The target was ArsD, an arsenical resistance operon trans-acting repressor from Bacteroidales: MKKIEIFDPAMCCPTGLCGTNINPELMRIAVVIETLKRQGITVIRHNLRDEPQIYVSNQTINDYLQKYGAEALPITLVDGEVTISKTYPTTRQMSEWTGINLDFMSTK

The starting design was a 94-residue minibinder: GSEEARRRFLKEFGDEIKELVRNQPSSLVDKLADAIEGAIQADLSVDEFADRLEEIKANLKKLVKSEEDLQLYKIFQILILQFKAEAKKFLAAQ

The site on ArsD combined a helical surface, including P52, Y55, V56, L65 and A70, with loops carrying A10, M11 and L48. Two charged target residues, R49 and E71, offered salt bridges. The binder laid helix 4 across this site, while its helix 1 met the loops.

All structures and changes in binding described here were predicted, not measured. Each mutant was made from the incumbent, the best design so far, and its mutations carried forward only if it took that place.

## F9W

Binder F9, in helix 1, had no steady contact with the target. In the prediction, F9W seemed not to matter for binding. The larger ring found no lasting partner either, and although binder Q77 gained a hydrogen bond to target Q66, the starting design stayed.

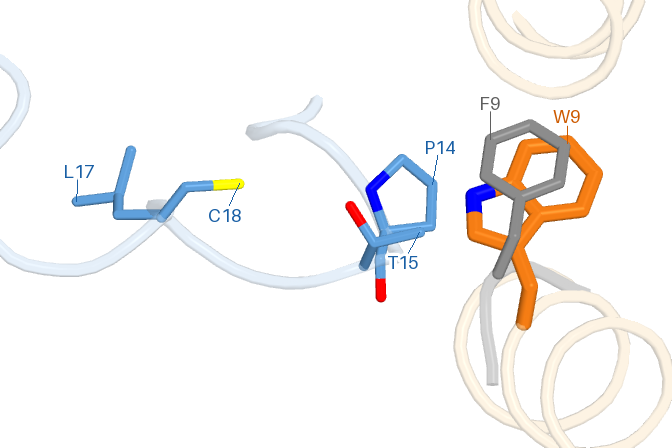
F9W near target P14, T15, L17 and C18, with the old side chain in gray, the new in orange and the target's residues in blue. Here and below, any dashes link polar atoms that lie close in one sampled model; the text follows the consensus of the predictions, so the two can differ.

## Q71M

Binder Q71, in helix 4, only grazed target Q53. As a result of Q71M, predicted affinity rose sharply, and this mutant became the incumbent. The methionine packed against target Q53 and V56, probably because a flexible, nonpolar chain covered that patch better than an amide. Elsewhere, binder L20 reached target P52 and binder I78 reached target L65.

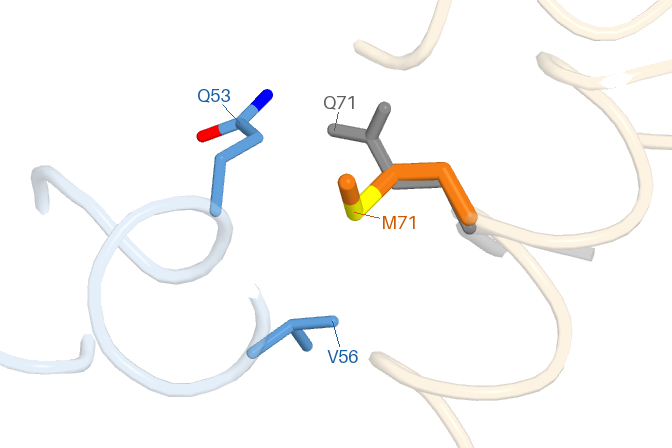
Q71M beside target Q53 and V56.

## E16F and I75W

Binder E16, in helix 1, formed a salt bridge with target R49, while binder I75, in helix 4, rested on target P52 and Q53. With E16F and I75W together, modelled engagement fell far below the incumbent's. No reliable bound arrangement emerged, and the pair alone could not show which aromatic ring was responsible.

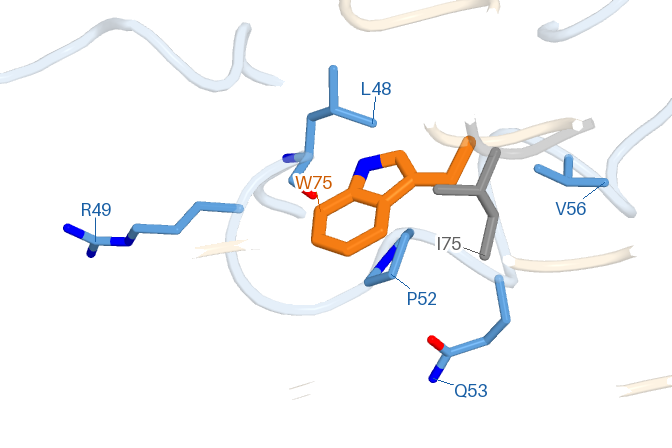
I75W in the double mutant, with target L48, R49, P52, Q53 and V56.

## I75W

This mutant carried only I75W, replacing the isoleucine that lay against target P52 and Q53. The mutation seemed to hurt predicted binding badly. Again the binder could not be placed with confidence, so tryptophan alone was enough to do the damage, plausibly by being too bulky for the space.

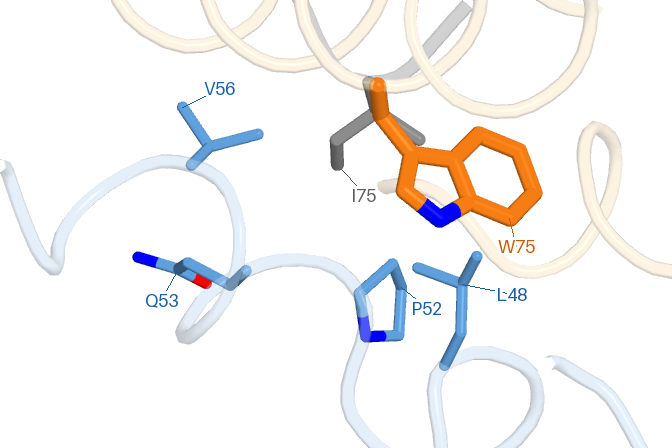
I75W with target L48, P52, Q53 and V56.

## L81N and Q82L

In binder helix 4, L81 touched target L65 and Q66, and its neighbour Q82 touched target A10, L48 and A70. With L81N and Q82L, much of the expected affinity was lost, along with any dependable picture of the complex. Removing the leucine's nonpolar surface or the glutamine's amide could each have been costly, but their effects were not separated.

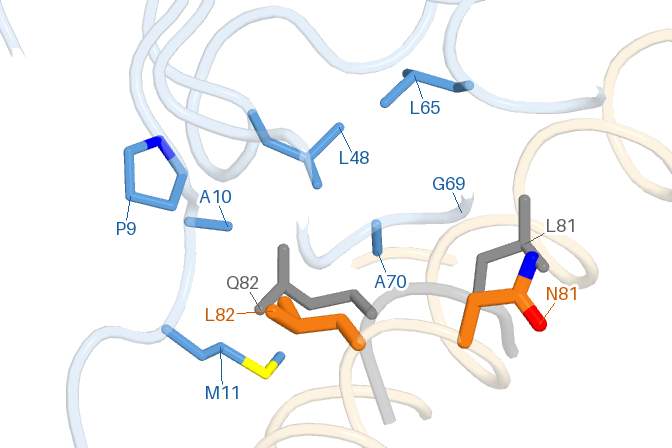
L81N and Q82L among target residues including A10, M11, L48, L65 and A70.

## F13R and I75A

Binder F13, in helix 1, had no stable target contact in the incumbent, whereas binder I75 met target P52 and Q53. Computed engagement was greatly reduced by F13R with I75A, and the binder's placement became uncertain. Alanine may have left a hollow at the interface, though the new arginine could also have contributed.

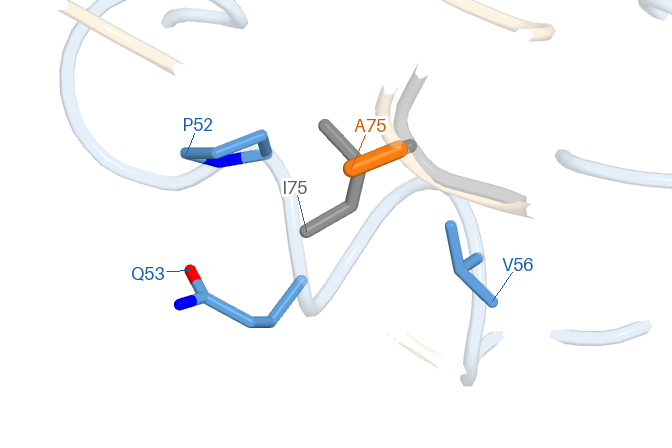
I75A laid onto the earlier design's pose, with target P52, Q53 and V56.

## F13M and E16M

F13M and E16M replaced two binder residues, the first without a steady partner and the second salt-bridged to target R49. Together they seemed to help predicted binding, and both joined the incumbent.

Binder M16 lay against target A10 and R49, while binder M13 made no consistent contact. Binder L79 also gained contact with target L48, and binder Q82 hydrogen-bonded to the backbone of target A10. Nonpolar packing may have more than repaid the lost salt bridge, although neither mutation was tested alone.

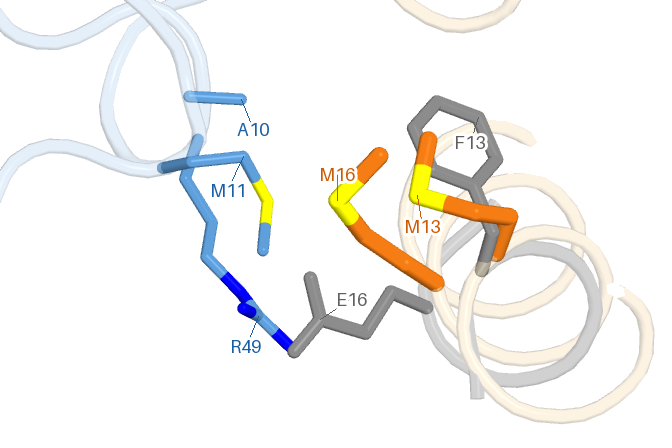
F13M and E16M with target A10, M11 and R49.

## Q77S

Binder Q77, in helix 4, brushed target Q66. After Q77S, predicted affinity was neither gained nor lost, and glutamine stayed. Serine made similarly faint contact, suggesting that little depended on this side chain.

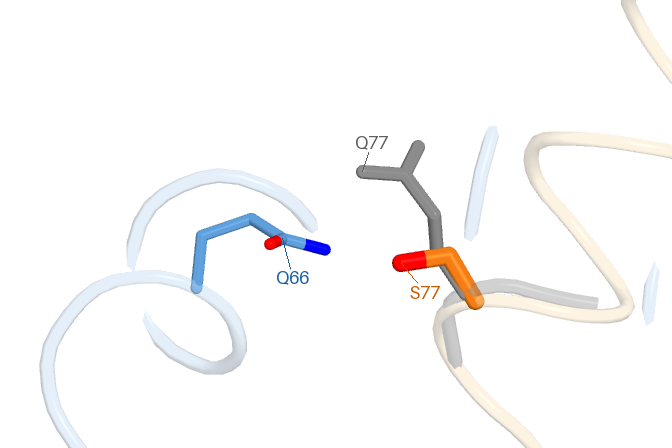
Q77S beside target Q66.

## L20V

Binder L20, in helix 1, leaned on target R49. L20V improved modelled engagement relative to the incumbent and was carried forward. Valine kept that contact and added target P52. Its shorter side chain, branched close to the backbone, may have fitted more neatly between the two.

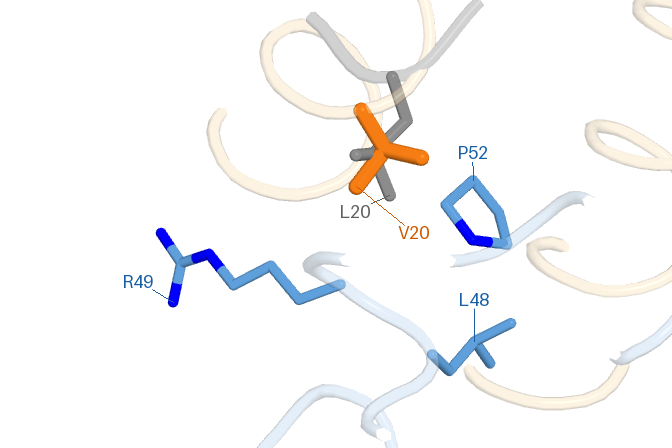
L20V with target L48, R49 and P52.

## I75Y

I75Y changed the binder isoleucine that covered target P52 and Q53. It seemed to hurt computed binding severely. Tyrosine retained only the proline contact, binder I78 and L81 both lost target L65, and binder M16 lost target A10. Such scattered losses suggested that the ring pushed the binder out of position.

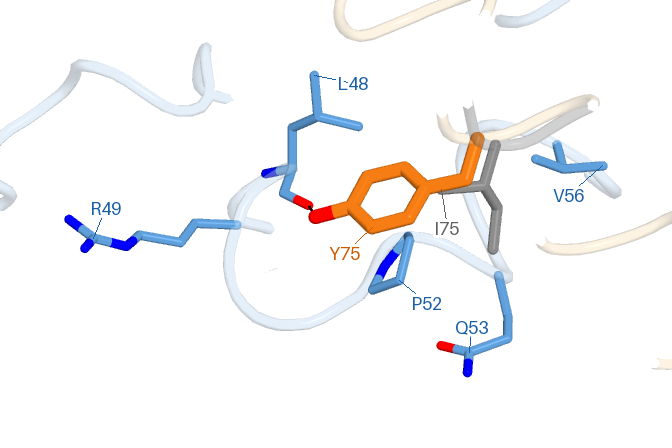
I75Y with target L48, R49, P52, Q53 and V56.

## K74W and L81I

On helix 4, binder K74 contacted target V56 and binder L81 contacted target L65. As a result of K74W and L81I, predicted affinity dropped steeply. There was no trustworthy complex to inspect, so the cause could have been the large ring, the altered branching or both.

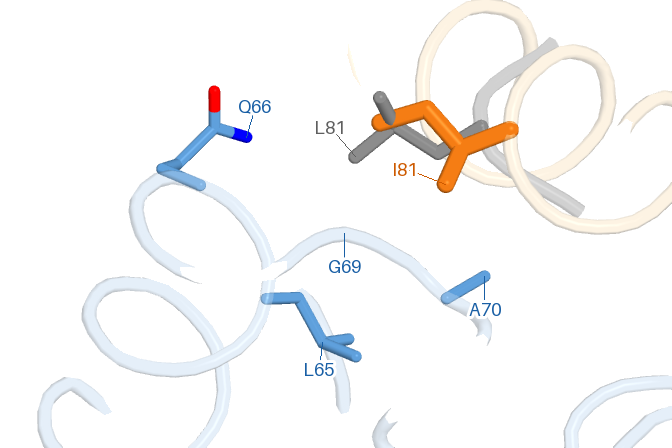
L81I with target L65, Q66, G69 and A70.

## L79I

Binder L79, in helix 4, sat against target L48. With L79I, expected engagement was comparable to the incumbent's, so leucine remained. Isoleucine kept the same partner, which apparently accepted either hydrophobic shape.

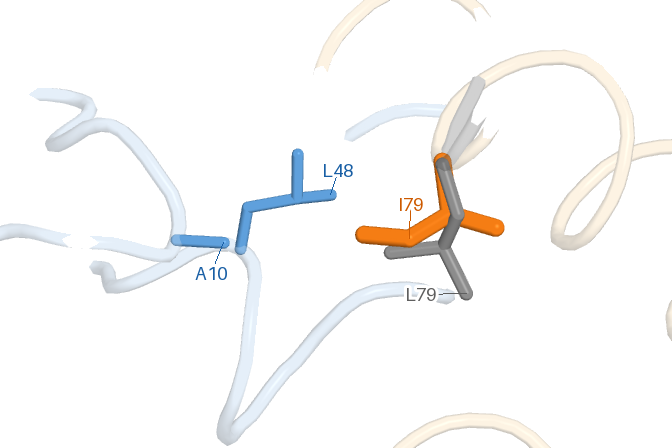
L79I with target A10 and L48.

## I36L and Q41D

Binder I36 and Q41 belonged to helix 2, and neither had a regular target contact. I36L with Q41D seemed not to matter for predicted binding, and the pair was not kept. The new residues also lay away from the interface, which probably explained the indifference.

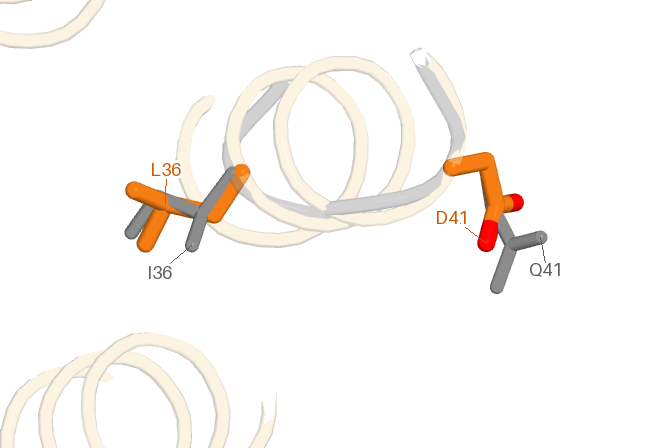
I36L and Q41D, with no target residue close enough to draw.

## V20T

Binder V20 touched target R49 and P52. V20T brought no clear gain or loss of computed affinity, leaving valine in place. Threonine held both contacts, although a salt bridge from binder E19 to target R49 disappeared. Since threonine resembles valine in outline, shape may have counted for more than polarity here.

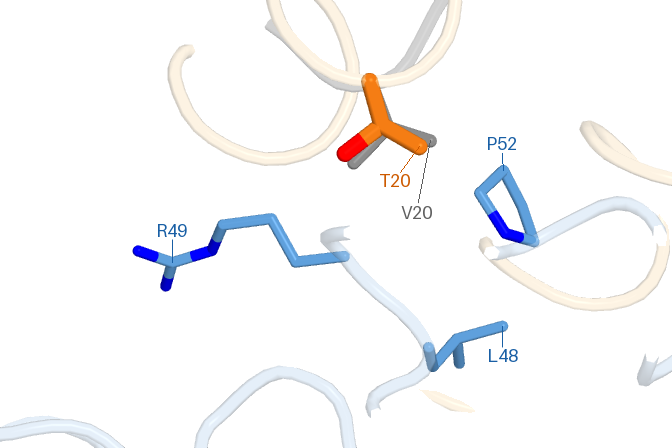
V20T with target L48, R49 and P52.

## I75V

I75V removed one carbon from the binder side chain facing target P52 and Q53. Modelled engagement was about level with the incumbent, which kept isoleucine. Valine still reached both partners, consistent with a space suited to compact, branched residues and too tight for aromatic rings.

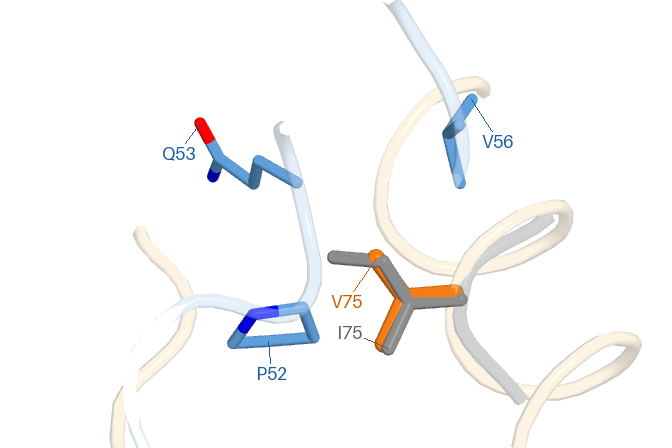
I75V with target P52, Q53 and V56.

## L79E

L79E put glutamate where the binder's leucine had met target L48. In the prediction, it seemed to hurt binding greatly. Glutamate hardly reached that partner, and binder Q77 lost a hydrogen bond to target Q66. The likely cost was trading hydrophobic packing for a charge beside a nonpolar side chain.

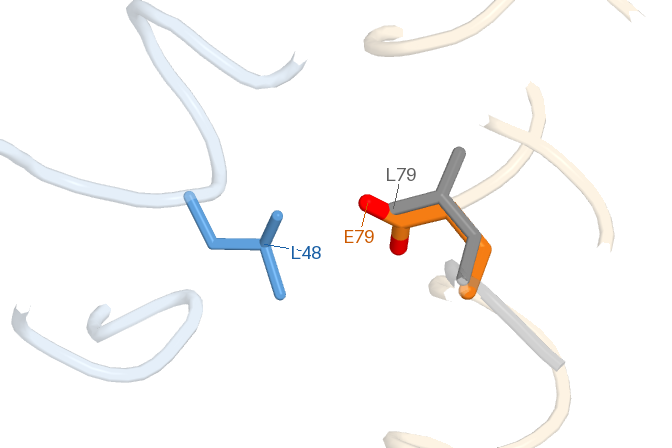
L79E beside target L48.

## M13Q

In this incumbent, binder M13 rested against target M11. With M13Q, predicted affinity was essentially unchanged, and methionine stayed. Glutamine had no steady contact, and binder Q82 lost its contact with target A70, so neither interaction appeared essential.

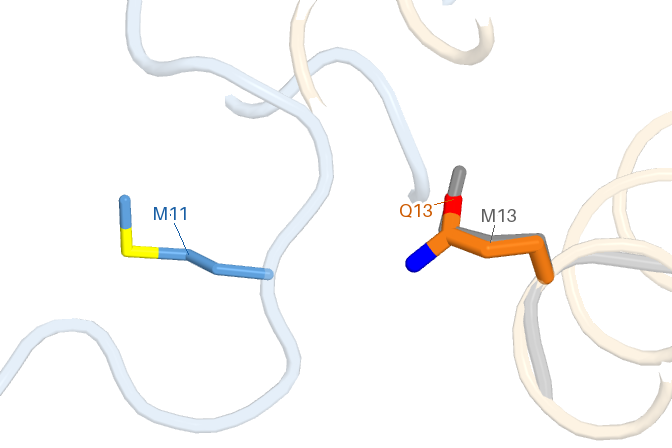
M13Q beside target M11.

## What the target favored

The best design carried F13M, E16M, L20V and Q71M, and ranked far above the start in predicted binding, with a confidently modelled interface. Its sequence was: GSEEARRRFLKEMGDMIKEVVRNQPSSLVDKLADAIEGAIQADLSVDEFADRLEEIKANLKKLVKSEEDLMLYKIFQILILQFKAEAKKFLAAQ

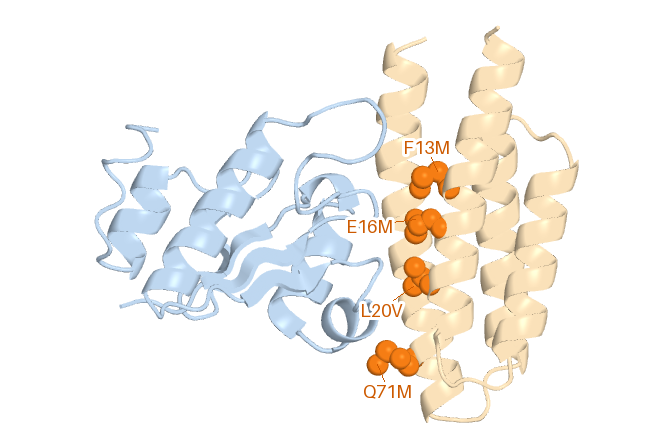
The whole final complex, with the target in pale blue, the binder in pale orange and side chains that differ from the start as orange spheres.

The predictions favored a largely nonpolar face on binder helix 4. Methionine at 71, against target Q53 and V56, gave the clearest single gain. Binder position 75 suited isoleucine or valine, and 79 suited leucine or isoleucine. Binder I78 spanned target L48, Y55, V56 and L65, binder L81 met target L65, and binder Q82 and K88 supplied polar links to target A10 and E71, though none of those four binder residues was varied alone.

On binder helix 1, the predictions favored valine or threonine at 20 and the methionine pair at 13 and 16, with 13 also tolerating glutamine. They argued most clearly against large aromatics at 75 and glutamate at 79. F13R with I75A, L81N with Q82L, and K74W with L81I were also combinations to avoid, although the blame within each pair remained unresolved.